Q: A lone glutamate sits among mostly hydrophobic residues on one helix of the target, an anti-sigma factor antagonist from Burkholderiaceae. The binder is a nanobody, numbered sequentially along its chain.

Target: MQLTAIRETSGVLLIRLDEAHLDASNVKAFKEAINPLLEDYQRVVFDMSALSFVDSSGLGALIACLRRTHKSQGDFKLCGMLRPVQALFELMRMHRVFSIHATAEDAVRAFA

Starting nanobody: QVQLQESGGGLVQAGGSLRLSCAASAAISSFDAVGWYRQAPGKERAAAAAAVERGGTYAADSVKGRFTISRDNAKNTVYLQMNSLKPEDTAVYYCAALRLSGGRKTYWGQGTQVTVSS

Predicted structure:
Amino acid sequence: MQLTAIRETSGVLLIRLDEAHLDASNVKAFKEAINPLLEDYQRVVFDMSALSFVDSSGLGALIACLRRTHKSQGDFKLCGMLRPVQALFELMRMHRVFSIHATAEDAVRAFA
Amino acid sequence: QVQLQESGGGLVQAGGSLRLSCAASAAISSFDAVGWYRQAPGKERAAAAAAVERGGTYAADSVKGRFTISRDNAKNTVYLQMNSLKPEDTAVYYCAALRLSGGRKTYWGQGTQVTVSS
């Protein structure tokens, strides 16, 4: 599981999934990699710019991340969505659930 | 404009199967996503299953493993295979198609009734 995590000067944690897919085949590894980061950081930007495929297991894992950060008065903001993932999120009305931004810079700014 | 026409609904006993069809007046590959929504009496319309062009699929937890979305691009048709039907699956089922280009638009069918009797 390829996650890149960078702490912004604002204190926001920027996480990028360096995988092309998030689905039943890798969602367990994803949870194992990201959960330790969410223990320490409540203001998270998740960069989806490499991600072209998400199934219902993957979507559920992202909702769990959001719920976890919300419990700590934070947020799990999304950015960099490619067209196939954007279409899924729109059809599933995930724009009502997540704070979604075009770029990581925009998402970090939205915490201010 | 784009028209979607559902068919295949009806009355079925619990444990039975149905296949819904949704015929589109434009190529299915021209949409960024297609899906099936359902609305039970007294409830809001909710997504049951969706498929993204060159992307992932989604099925709501309540139907996961029982419902399968598929499409035939040559026939401009989207299908919903519904197996192991339960009375709580009773709803009006709507076909939906989404285009993101040119100012995001969702097209809806008129719905087809599915009734599952115990």

How do the two meet?

A: The nanobody covers the target's helix from Arg83 to Met92, including that glutamate, Glu90, while CDR2 reaches the stretch from Ser52 to Leu59. All structures here are predictions, and every effect on binding is computed from them rather than measured.

Q: The first variant changes the binder's glycine 55 to aspartate in CDR2, where the glycine grazes the target's Ser52 and Phe53. What happens?

A: The swap is predicted to be deleterious, and no reliable pose emerges. This spot may need glycine's flexibility or small size.

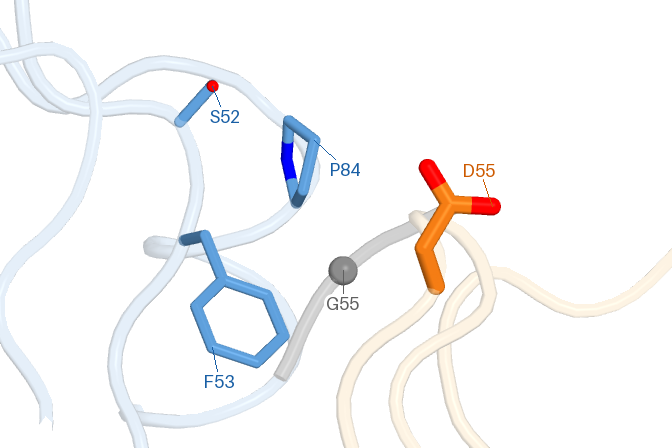
Glycine 55 to aspartate, overlaid on the baseline pose near Ser52, Phe53 and Pro84, with the old side chain gray, the new one orange and target residues blue. Only one of the repeated predictions is pictured each time, with dashes for its possible hydrogen bonds; the text counts only contacts that most of the models share.

Q: What about arginine 54 to asparagine next door? The arginine only brushes the target's Pro84.

A: That is predicted to be neutral, so the baseline stays. Asn54 rests against Pro84, apparently to little effect.

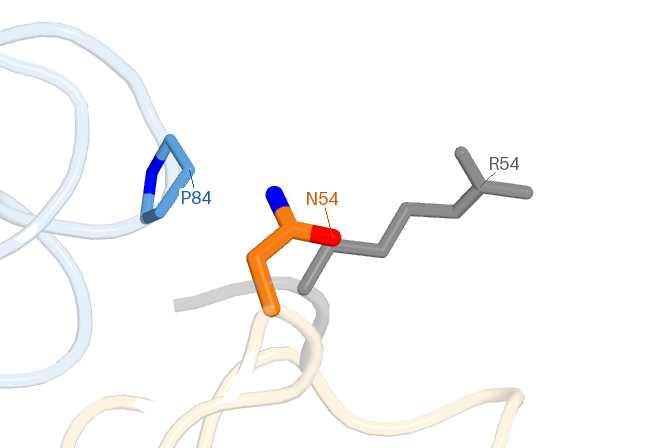
Arginine 54 to asparagine, beside the target's Pro84.

Q: In CDR1, the binder's Ala33 lies against the target's Ala87 and Leu91. How does alanine 33 to isoleucine fare?

A: It is a poorer predicted binder, with an uncertain placement. The helix probably comes too close for a branched side chain.

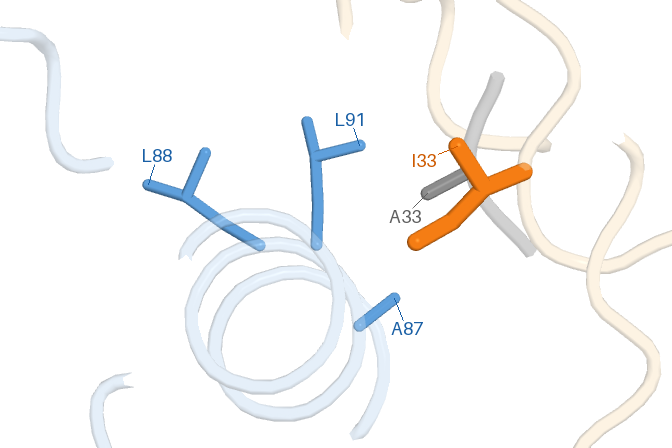
Alanine 33 to isoleucine, with the target's Ala87, Leu88 and Leu91.

Q: Arg104 in CDR3 leans on the target's Glu90 and forms a salt bridge with it. What does arginine 104 to tyrosine do?

A: It is expected to reduce affinity. The complex cannot be placed with confidence, but losing the positive partner for Glu90 is a likely cause.

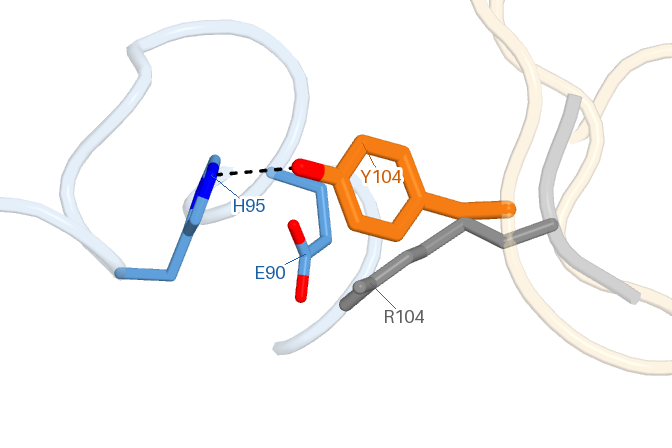
Arginine 104 to tyrosine, near the target's Glu90 and His95.

Q: And leucine 100 to arginine, also in CDR3? The leucine sits against the target's Arg83, Gln86 and Ala87.

A: The prediction is deleterious, with no dependable pose. Leucine presumably suits the nonpolar parts of those residues better than a charged group does.

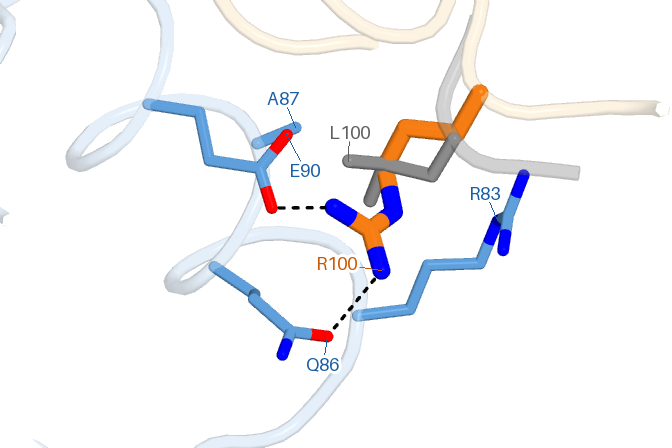
Leucine 100 to arginine, with the target's Arg83, Gln86, Ala87 and Glu90.

Q: Val52 in CDR2 touches the target's Pro84 and Leu88. What comes of valine 52 to aspartate?

A: This is predicted to be beneficial and becomes the baseline. Asp52 keeps Pro84 but loses Leu88. Elsewhere in the binder, Arg54 settles against Pro84, and Tyr37 stops packing against the target's Leu91. These contacts do not readily explain the gain.

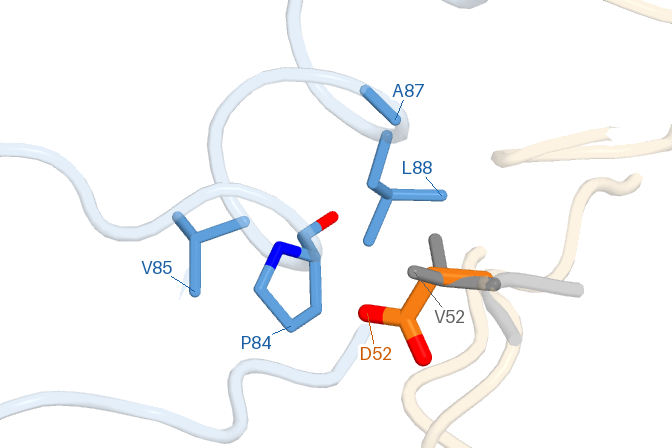
Valine 52 to aspartate, with the target's Pro84, Val85, Ala87 and Leu88.

Q: With Asp52 in place, how about alanine 33 to tyrosine, where the alanine meets the target's Ala87 and Leu91?

A: That variant is a much poorer predicted binder and has no credible pose. A ring likely cannot fit where a methyl group sits.

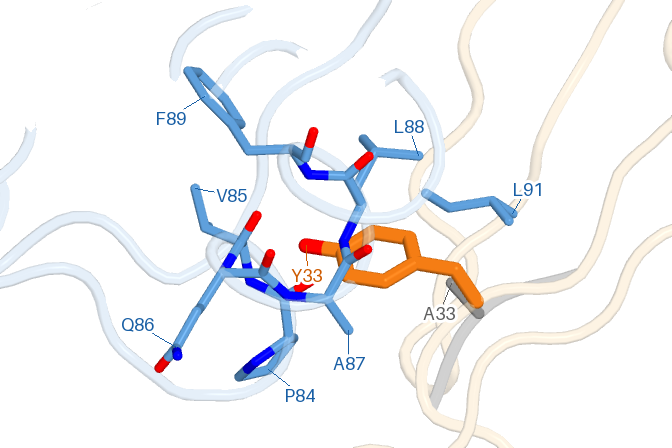
Alanine 33 to tyrosine, overlaid on the baseline pose by the target's Ala87, Leu88 and Leu91.

Q: Gly56 in CDR2 makes only glancing contact with the target's Phe53 and Val54. What is the effect of glycine 56 to serine?

A: It is expected to reduce affinity, and the binding arrangement is unresolved. Even a small side chain may disturb this loop.

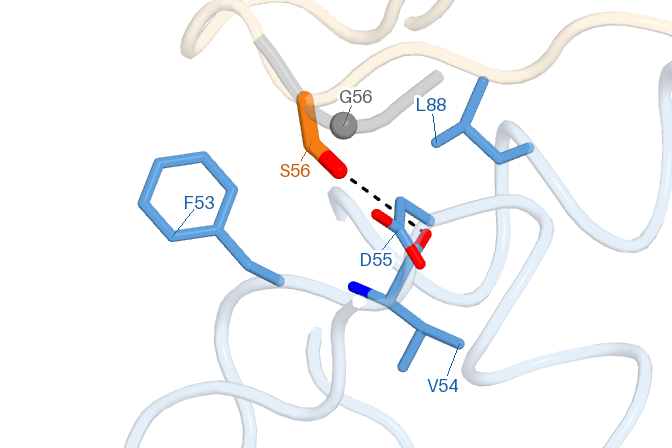
Glycine 56 to serine, near the target's Phe53, Val54, Asp55 and Leu88.

Q: And glycine 56 to valine, facing the same two residues?

A: Also deleterious in the prediction, again without a trustworthy pose. Polar and nonpolar replacements both lose, which suggests that space or backbone shape matters here.

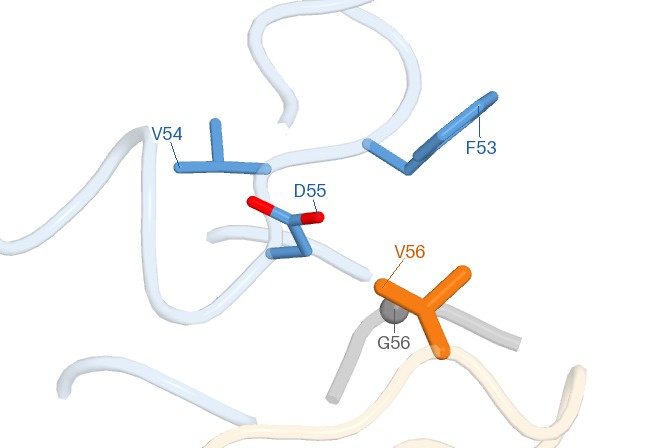
Glycine 56 to valine, near the target's Phe53, Val54 and Asp55.

Q: The binder's Arg54 now rests on the target's Pro84. What does arginine 54 to asparagine do on this baseline?

A: This time it is expected to enhance affinity, and it is carried forward with Asp52. Asn54 touches Pro84 too, so the contacts offer no clear reason. Since the same swap is neutral alongside Val52, its value seems to depend on that neighbor.

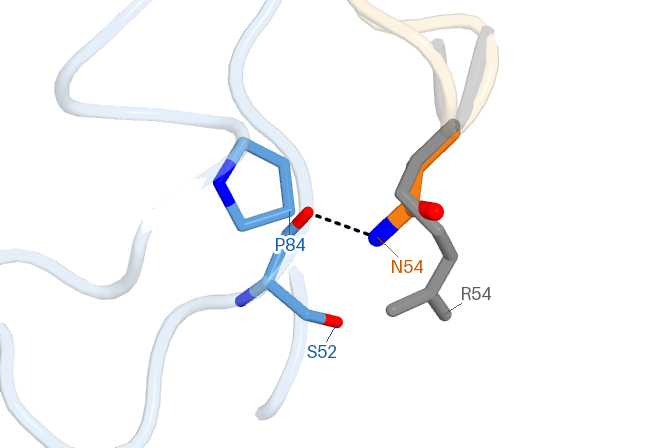
Arginine 54 to asparagine, with the target's Ser52 and Pro84.

Q: What about arginine 104 to phenylalanine, where the arginine pairs with the target's Glu90?

A: It is predicted to be strongly deleterious, with no convincing pose. Like tyrosine, phenylalanine cannot make the salt bridge, which points to charge as the requirement.

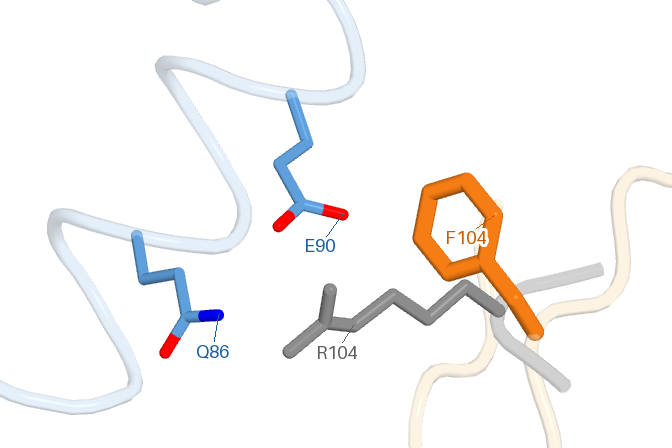
Arginine 104 to phenylalanine, overlaid on the baseline pose by the target's Gln86 and Glu90.

Q: How does alanine 33 to threonine fare against the target's Ala87 and Leu91?

A: Expected affinity falls sharply, and the pose is in doubt. Isoleucine, tyrosine and threonine differ in chemistry but are all larger than alanine, so crowding is the simplest inference.

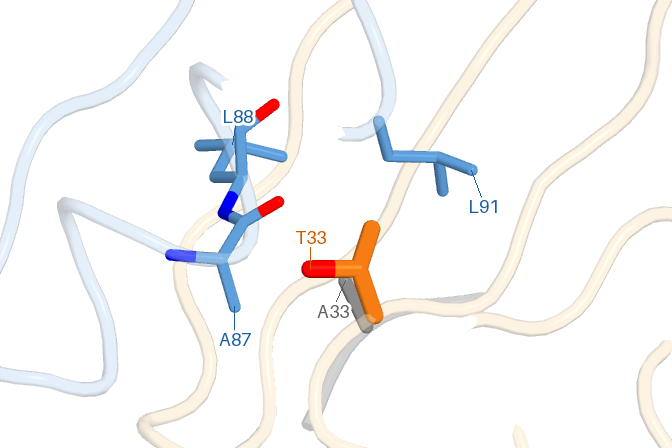
Alanine 33 to threonine, overlaid on the baseline pose by the target's Ala87, Leu88 and Leu91.

Q: Leu100 still lies on the target's Arg83, Gln86 and Ala87. What follows from leucine 100 to glutamate?

A: The result is a far poorer predicted binder that cannot be reliably positioned. Despite the nearby Arg83, a negative charge fails as a positive one does, so nonpolar packing is probably what counts.

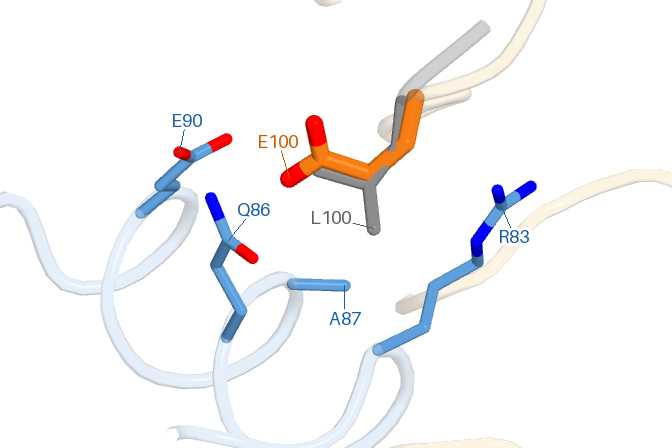
Leucine 100 to glutamate, with the target's Arg83, Gln86, Ala87 and Glu90.

Q: Leu98 in CDR3 contacts the target's Ala87 and Leu91. What about leucine 98 to phenylalanine?

A: That swap is expected to reduce affinity greatly and leaves the pose unsettled. Both residues are hydrophobic, so the ring's size or flat shape may be the problem.

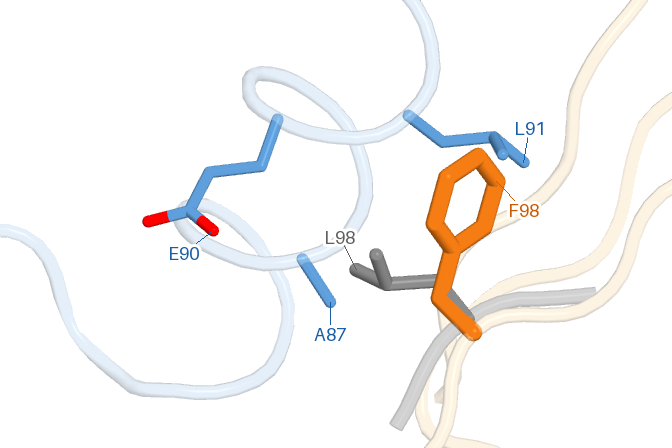
Leucine 98 to phenylalanine, overlaid on the baseline pose by the target's Ala87, Glu90 and Leu91.

Q: Tyr58 in CDR2 rests on the target's Leu59 and Met92. What does tyrosine 58 to leucine do?

A: It is predicted to be highly beneficial and joins the baseline. Leu58 keeps both contacts and adds the target's Asp55, Leu88 and Phe89. The binder's Tyr37 and Ala50 also pack against Leu91, and Tyr37 gains a hydrogen bond to the target's Arg93. The smaller leucine likely fits deeper into this mostly hydrophobic patch, letting the surfaces close together.

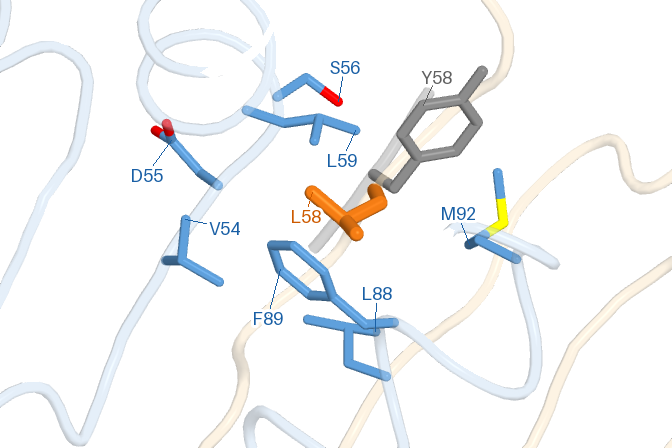
Tyrosine 58 to leucine, with the target's Asp55, Leu59, Leu88, Phe89 and Met92.

Q: Gly56 now skims the target's Phe53, Val54 and Leu88. What happens with glycine 56 to arginine?

A: The variant is a poorer predicted binder. Arg56 packs against Phe53, and Leu58 reaches the target's Ser56. However, the binder's Asp52 and Asn54 both lose Pro84, and Asn54 loses a hydrogen bond that it makes in the baseline to the target's Ser52 backbone. A side chain here seems to displace the loop, which would also fit serine and valine.

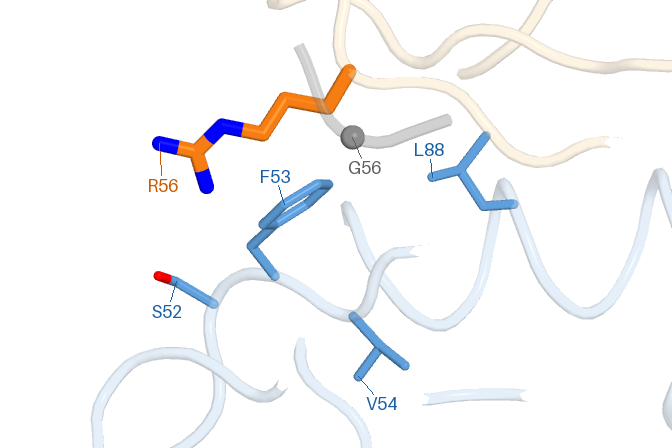
Glycine 56 to arginine, near the target's Ser52, Phe53, Val54 and Leu88.

Q: And glycine 35 to proline, at the end of CDR1? The glycine has only faint contact with the target's Leu91.

A: That is predicted to be severely deleterious, with no well-defined pose. Proline restricts the backbone and lacks an amide hydrogen, so it may distort the strand beneath the binding surface.

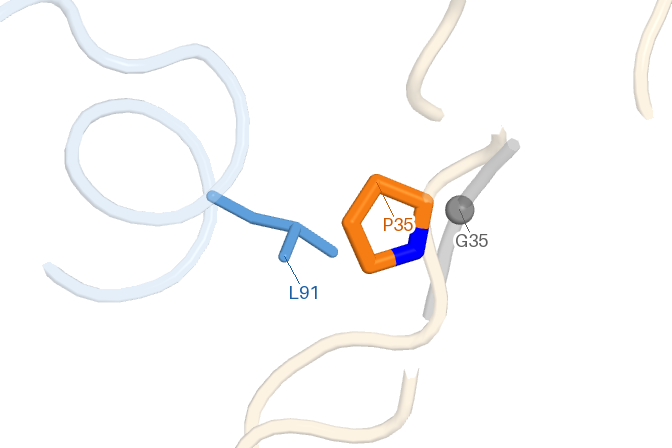
Glycine 35 to proline, overlaid on the baseline pose by the target's Leu91.

Q: Which design comes out best overall?

A: The one combining valine 52 to aspartate, arginine 54 to asparagine and tyrosine 58 to leucine. It is a far better predicted binder than the start, with a confidently modelled interface.

Final nanobody: QVQLQESGGGLVQAGGSLRLSCAASAAISSFDAVGWYRQAPGKERAAAAAADENGGTLAADSVKGRFTISRDNAKNTVYLQMNSLKPEDTAVYYCAALRLSGGRKTYWGQGTQVTVSS

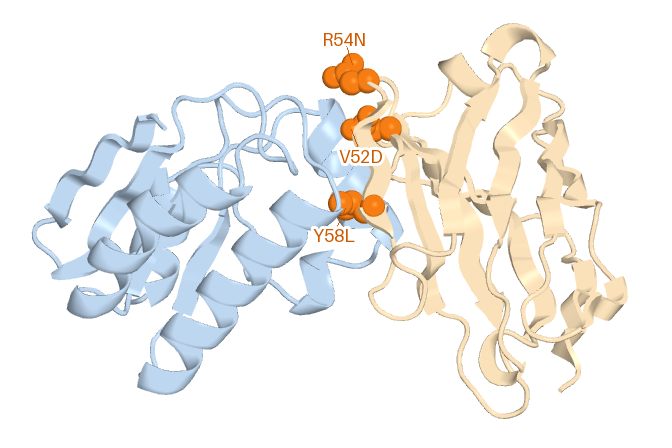
The final complex, with the target pale blue, the binder pale orange and the side chains that differ from the start as orange spheres.

Q: What does this target want from a binder?

A: The predictions favor close nonpolar packing along its helix, with charge pairs at the edges. The binder's Leu58 fills the patch formed by the target's Leu59, Leu88, Phe89 and Met92. Small Ala33 and aliphatic Leu98 cover Ala87 and Leu91, while Leu100 lies across Arg83, Gln86 and Ala87. Arg104 supplies the positive charge for Glu90. The binder's Asp32 pairs with Arg83, and its Tyr37 hydrogen-bonds to the Leu91 backbone and Arg93, though no variant tests those two binder positions.

Near the target's Pro84, the predictions favor the short polar pair Asp52 and Asn54, the latter bonding to the target's Ser52 backbone. On the binder, they favor keeping glycine at 35, 55 and 56, and avoiding anything larger than alanine at 33, a charge at 100, and aromatic rings at 58, 98 and 104.